Mutating a nanobody against a G:T/U-mismatch repair DNA glycosylase

The target is the G:T/U-mismatch repair DNA glycosylase from Bacteroidota: MNSIHPYIPFIPAGATRLIIGTIPPARFCNQSSKKLYDTDVDFYYGSKDNAFWGLIGEVFCEHLERSNTTKAIEKRKSLLAAHGIGITDIISECSRENQSASDDKLDVISRKDLSILLIEHPSITTLIYTSEFVKIEVNKHFKSFHHIDKENKKKQSLKIDGKMYQVRILYSPSPSGLRNLGVDGLNKRLNQYKDFLFAD

The starting nanobody, numbered sequentially like the target: QVQLQESGGGLVQAGGSLRLSCAASGSTSNIIFTGWYRQAPGKEREQVAGIFSGGFTLYADSVKGRFTISRDNDTVYLQMNSLKPEDTAVYYCAAIARVGPNIFNLQAYWGQGTQVTVSS

Backbone model:
């Protein structure tokens, strides 16, 4: 069945970086709830199975409790706000093959209006994609092409409505992106997250 | 430097349980992640479970619901229940630690391994 995105964007005043993901797992999107688990957080990347907030907590040296509570949500929002980081997703509605959480099993029906979001928040100069799938969907939405840095394919740029944005593509924090991850692979991800998310 | 010592391996019947321990020594306050990895004969090493210093845990799909990773001080445990013959492997503990309090250099450390054998 169709998944409808459950959250509005969270963009703190003066944010300079915007994290753009895809859409939460189906259990976060369903009206006839399969109930969130006690260790889910009802927020972007709040799945108990997703490493995103674990990685973020390590990058910013913050303890981010995994609980289905308002306090856990507010801690994450406060952390983003303290670092000038907004968060949203590109997909507004999709259908899923066999209720898969995998990005390559999504059939995108509609996308969020990123143009109006960026106009409303002109301090944003950097877009941080949580996967290559996000880039594909942004390309479709804007009918534009990214310019790829010769030395680091995870660093790119994109022109939207006459303004140039720096683009940074994270290694995916999803369970499928973590499959067969060794210690060296995790170390590489932590270092990239620190480089792309942490303001000097 | 961080040193890791695994213990708790052995021979167990299918359906049984074992608890692995990974005791860390040295500069343990700099550890941000500890994981359990396994390598069966003729197979590549794979991640089994991991725990971040903040308590977030990761599991391979093949062990979810049967294995539990936990931490008590400088020791990380892997409780392995409902063991199957395909869980037979050498189990390694590994940690990732910060080099210095304000530097983004991360370094990986490995234990020597402990054998787990599950008989049918």

Every structure and effect described here is a computed prediction, and none is measured.

1. What is the verdict on F56L+A108D: tighter, looser or the same binding? Result: Much tighter, by prediction. In the binder's CDR2, F56 lies against target N50, A51 and R66, whereas the smaller L56 rests on D49 and A51. In CDR3, position 108 touches target V183 as either alanine or aspartate. The whole pose shifts, with binder I32, for example, moving from target L190 to L186. The gain may come from this reseating and cannot be assigned to either mutation alone. This variant becomes the working design.

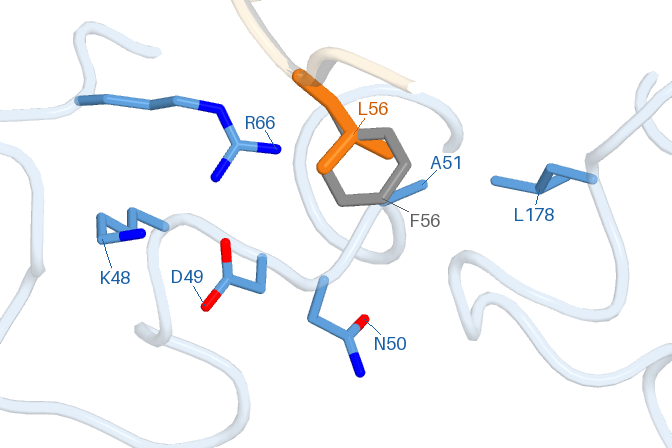
F56L near target D49, N50, A51 and R66, with the old binder laid onto the new pose, the old side chain gray, the new one orange and target residues blue. The close-ups each come from a single predicted structure, whose polar contacts are dashed; the description keeps to bonds found in a majority of the models.

2. Does I96F make the binder–target association less stable? Result: No, the modelled association becomes more stable. This CDR3 isoleucine packs against target G182 and V183, and phenylalanine keeps both while reaching L186. Binder F33 also gains contact with target L181 and L186, and framework Y37 hydrogen-bonds to the L181 backbone, though a few contacts elsewhere lapse. The broad ring probably covers this nonpolar patch more fully. I96F joins the working design.

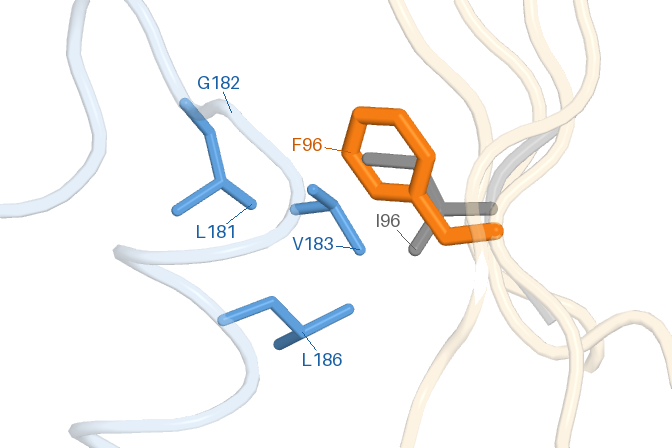
I96F beside target L181, G182, V183 and L186.

3. If you try F104Y, what outcome for binding would you anticipate? Result: Essentially no predicted change. In CDR3, F104 lies against target L190 and K194. Tyrosine keeps these contacts, extends to E58 and V59, and forms hydrogen bonds with the E58 backbone and, through its own backbone, with N191. The extra contacts bring no evident benefit, so the working design keeps F104.

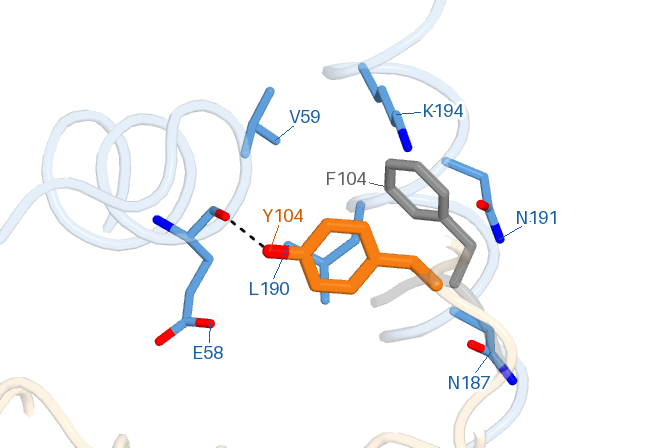
F104Y among target E58, V59, L190, N191 and K194.

4. Would the S53D variant bind more weakly than the working design, or more strongly? Result: Probably neither, as the predictions are roughly equal. The CDR2 serine hydrogen-bonds to target E58, and aspartate replaces that bond with a negative charge close to the glutamate. Like charges ought to repel, so the tolerance suggests that this contact matters little, perhaps because water can screen it. S53 stays.

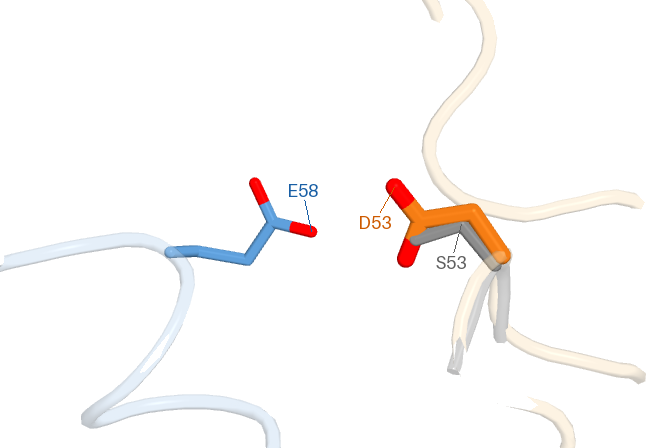
S53D next to target E58.

5. Does L106E give tighter, looser or unchanged binding? Result: Much looser, the prediction says. L106 in CDR3 packs against target L186 and N187, and its backbone hydrogen-bonds to N187. With glutamate, the binder has no reliable placement on the target, so new contacts cannot be described. A plausible cause is the cost of taking a charged group out of water and setting it against a leucine. The mutation is dropped.

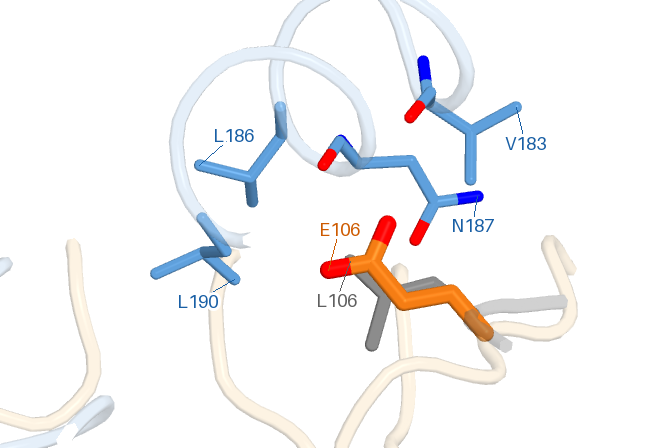
L106E near target V183, L186, N187 and L190, with the variant laid onto the earlier design's pose.

6. Is the association less stable with L106W? Result: Yes, it is computed to be far less stable. Tryptophan is hydrophobic like leucine, yet again no trustworthy pose emerges. Its large, rigid rings may not fit where leucine sits against target L186 and N187, which suggests that size matters here as well as polarity. L106 stays.

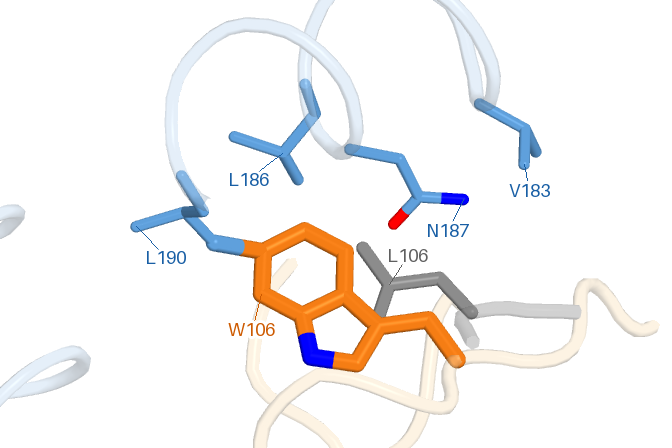
L106W with target V183, L186, N187 and L190.

7. What would you expect from F96G? Result: A steep decline in predicted binding. Glycine removes the side chain that covers target G182, V183 and L186, and the complex can no longer be modelled with confidence. The likely loss is nonpolar packing, and glycine's flexibility may also loosen the base of CDR3. F96 stays.

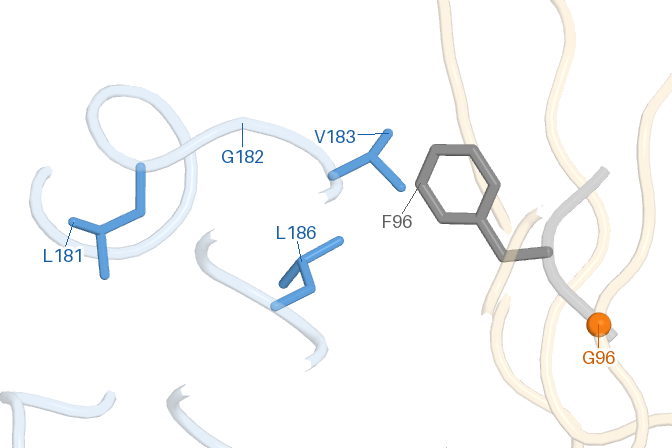
F96G by target L181, G182, V183 and L186.

8. Would the G54F variant bind more weakly or more strongly? Result: More strongly, according to the prediction. The binder's G54, in CDR2, only grazes target R66. Phenylalanine packs against A51 and G54 of the target helix, and its backbone hydrogen-bonds to R66, while binder I32 loses touch with target L186. Alanine and glycine leave a helix surface open, so the ring probably finds room to lie close against it. G54F enters the working design.

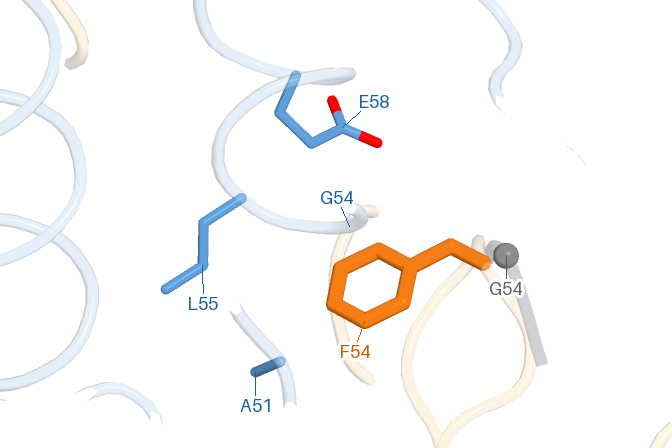
Binder G54F against target A51, G54, L55 and E58.

9. What is the verdict on L106Y+Q107M? Result: Much looser predicted binding. Y106 gives up leucine's contacts with target L186 and N187, including the backbone hydrogen bond, and instead touches L190 and hydrogen-bonds to E58. Binder S53 loses its own bond to E58. Position 107 goes from brushing target V183 to having no consistent contact. A poorly fitting ring at 106 would agree with the tryptophan variant, but the effect of Q107M is not separated from it. Neither mutation is kept.

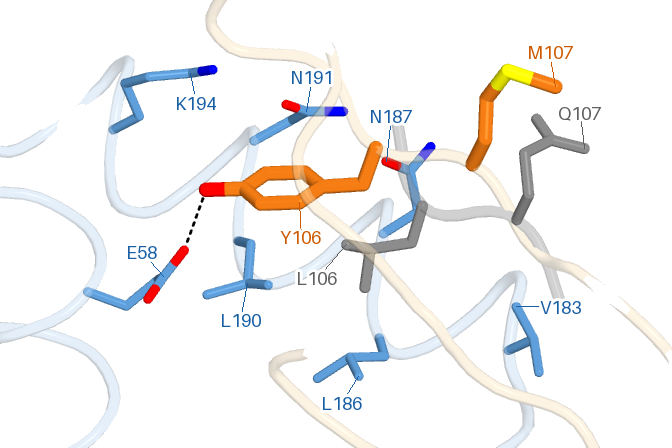
L106Y+Q107M with target E58, V183, L186, N187 and L190.

10. Does L106V destabilize the association? Result: No, modelled stability is about the same. Valine keeps the packing and backbone hydrogen bond to target N187 and touches V183 in place of L186. Target L186 also gains binder I32 and loses binder F52. A compact aliphatic side chain appears to be enough here, unlike the charged or aromatic ones tried. The working design retains L106.

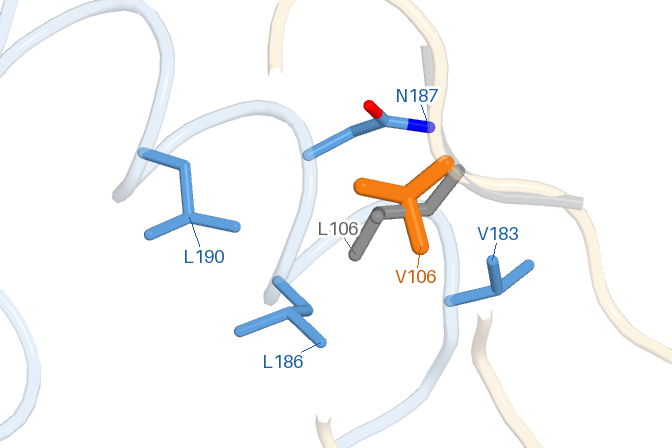
L106V beside target V183, L186, N187 and L190.

11. What outcome would you anticipate for F96L+F104A? Result: A large predicted decline. L96 still touches target V183 and L186 but loses G182. In the working design, F104 now spans target E58, V59, L190 and K194, with a backbone hydrogen bond to N191, whereas alanine merely rests against N191. Both mutations remove an aromatic ring, and this variant alone cannot show which loss matters. Both phenylalanines stay.

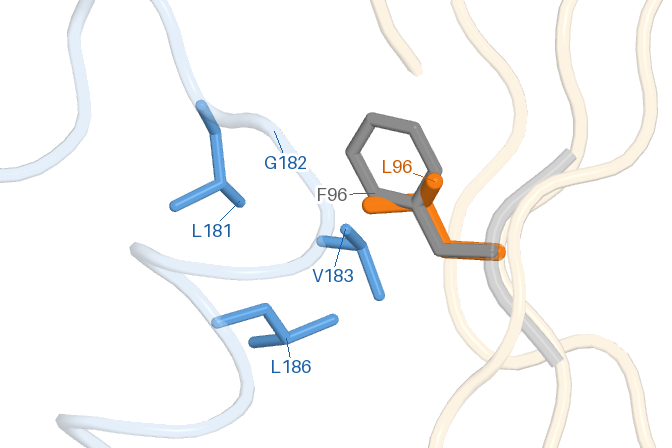
F96L with target L181, G182, V183 and L186.

12. Would N102Y make binding weaker or stronger? Result: Probably neither, since the two designs are computed to be about equal. N102 in CDR3 reaches target K194 through a backbone hydrogen bond, and tyrosine makes no lasting contact with the target. The bond seems dispensable, and the ring finds nothing to pack against. N102 is retained.

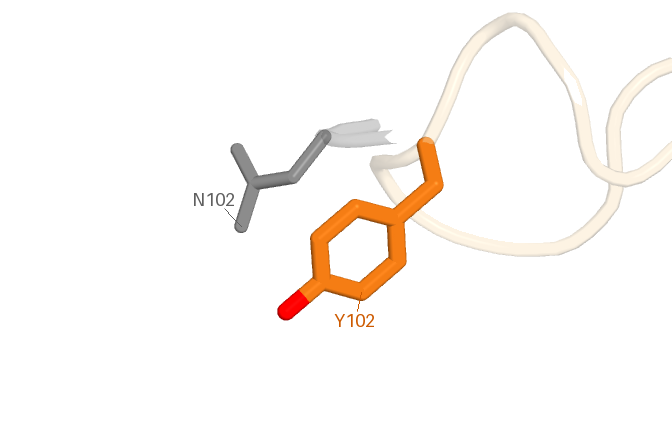
N102Y with the old binder laid onto the new pose and no target residue close enough to be drawn.

13. Is binding tighter, looser or the same with N105Y? Result: About the same, as modelled. Either side chain at this CDR3 position only skims target N187. Elsewhere, binder F33, Y37 and Q47 lose their contacts with target L181, binder L58 gains P175, and binder K64 approaches the similarly charged target R179. These changes either offset one another or matter little. N105 stays.

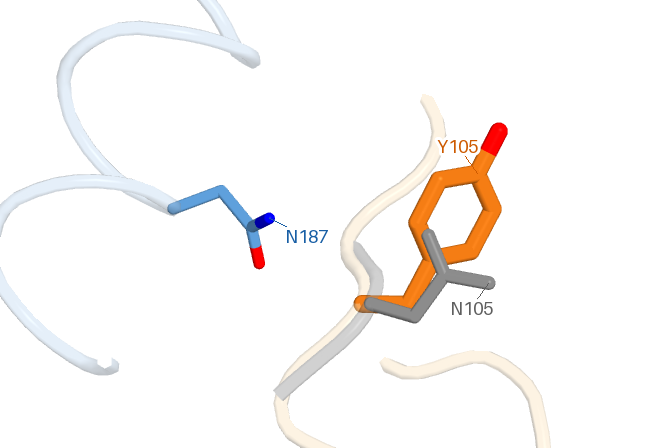
N105Y near target N187.

14. Does F104D make the association less stable? Result: No, predicted stability hardly changes. Aspartate gives up the ring's packing on target E58, V59, L190 and K194. It sits against N191 instead, with its backbone hydrogen-bonded to N187 and N191. The binder again loses contacts with target L181 and gains P175. The ring at 104 thus appears unnecessary despite its broad footprint, which points toward F96L as the trouble in variant 11. The working design is unchanged.

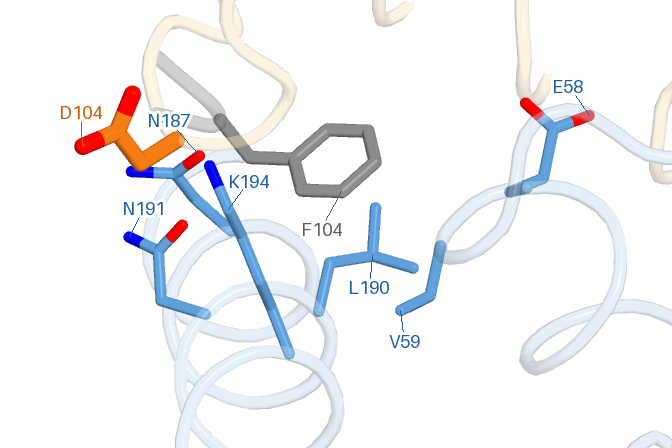
F104D among target E58, V59, N187, L190, N191 and K194.

15. If you try S53G, what should happen to binding? Result: Essentially nothing, by prediction. Glycine loses serine's hydrogen bond to target E58 and makes no regular contact of its own, while binder I32 regains target L186. Together with S53D, this suggests that the serine's bond contributes little. S53 remains.

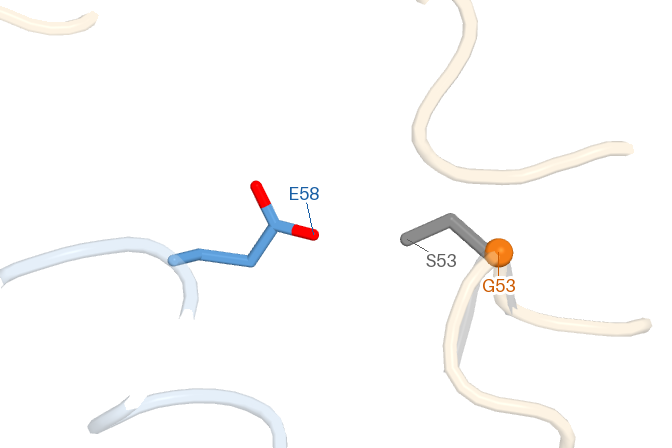
S53G next to target E58.

16. Would the D108Y variant bind more weakly than the working design, or more strongly? Result: Much more weakly, the prediction indicates. Both aspartate and tyrosine touch target V183, but with tyrosine, framework Q47 of the binder loses its packing and hydrogen bond with target N180. The bulky ring may change how the binder seats, although the contacts do not fully explain so large a drop. D108 stays.

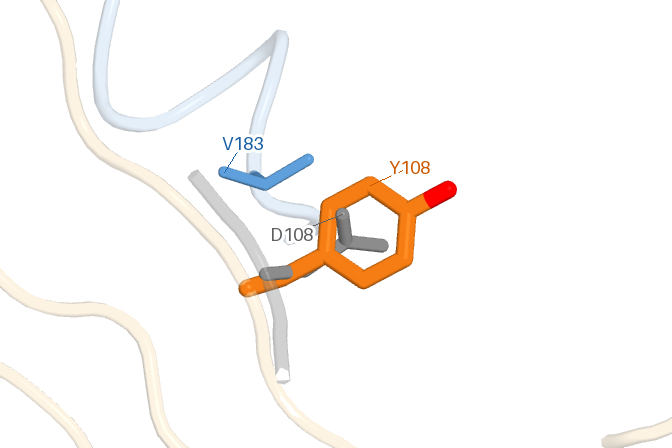
D108Y against target V183.

17. What is the verdict on F96L alone? Result: Much looser computed binding. Leucine touches the same target residues as phenylalanine: G182, V183 and L186. Binder F33, Y37 and Q47 lose target L181, and binder K64 nears target R179, but the same shifts accompany N105Y without harm. The contacts therefore do not explain the result, and the likelier cause is that a flat ring fills this site better than a branched chain. F96L could by itself account for the decline in variant 11. F96 is kept.

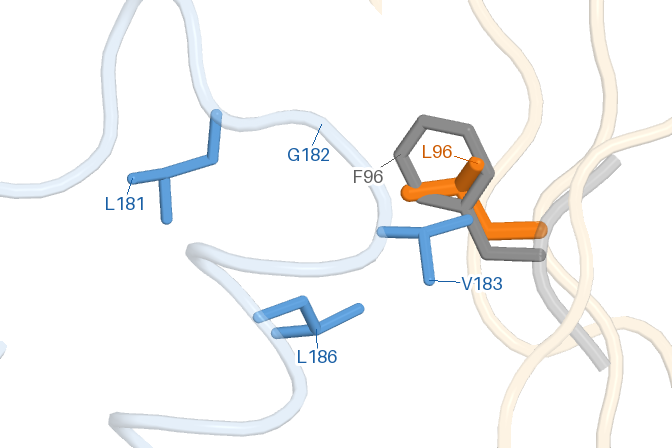
F96L beside target L181, G182, V183 and L186.

18. Does R98M make the association less stable? Result: No, it is predicted to be about as stable. R98 in CDR3 forms a salt bridge with target E58, while uncharged methionine has no persistent target contact. Surface salt bridges often gain little over leaving both charges in water, which may be the case here. R98 stays.

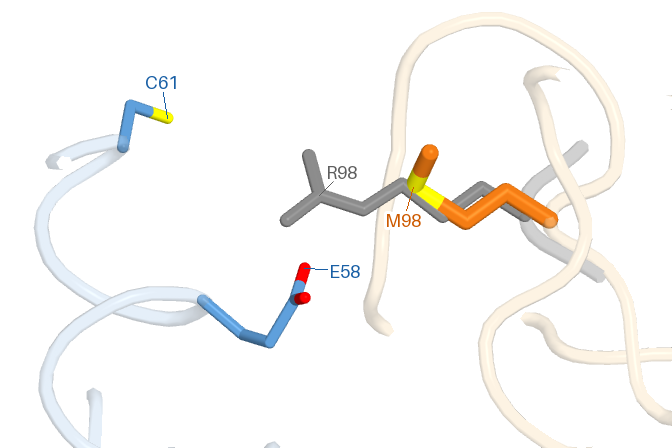
R98M near target E58 and C61.

The best design overall is variant 8, which carries F56L+A108D+I96F+G54F. Its interface is modelled with confidence, and it is predicted to bind far better than the starting nanobody.

Its sequence: QVQLQESGGGLVQAGGSLRLSCAASGSTSNIIFTGWYRQAPGKEREQVAGIFSFGLTLYADSVKGRFTISRDNDTVYLQMNSLKPEDTAVYYCAAFARVGPNIFNLQDYWGQGTQVTVSS

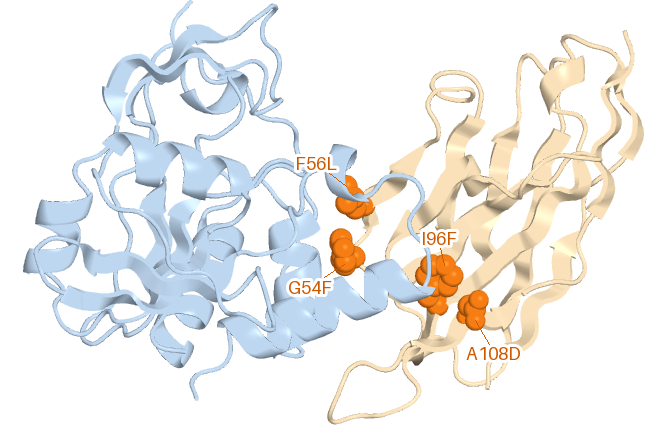
The whole final complex, with the target pale blue, the binder pale orange and the side chains that differ from the start shown as orange spheres.

What does this target want from a binder? The predictions favor well-fitted nonpolar packing on the target's G182–N187 stretch. Binder position 96 does best with phenylalanine over G182, V183 and L186, ahead of isoleucine and far ahead of leucine or glycine. Position 106 suits a compact aliphatic residue, leucine or valine, with a backbone hydrogen bond to target N187. On the other side of the site, phenylalanine at binder 54 is favored over glycine against target A51 and G54. Binder L56 and D108 are worth keeping together, since their benefit is seen only as a pair.

Binder positions 53, 98, 102, 104 and 105 tolerate the single mutations tried, and neither the serine's hydrogen bond nor the arginine's salt bridge to target E58 appears essential on its own. The predictions argue against losing the ring at 96, placing glutamate or a large aromatic at 106, or putting tyrosine at 108.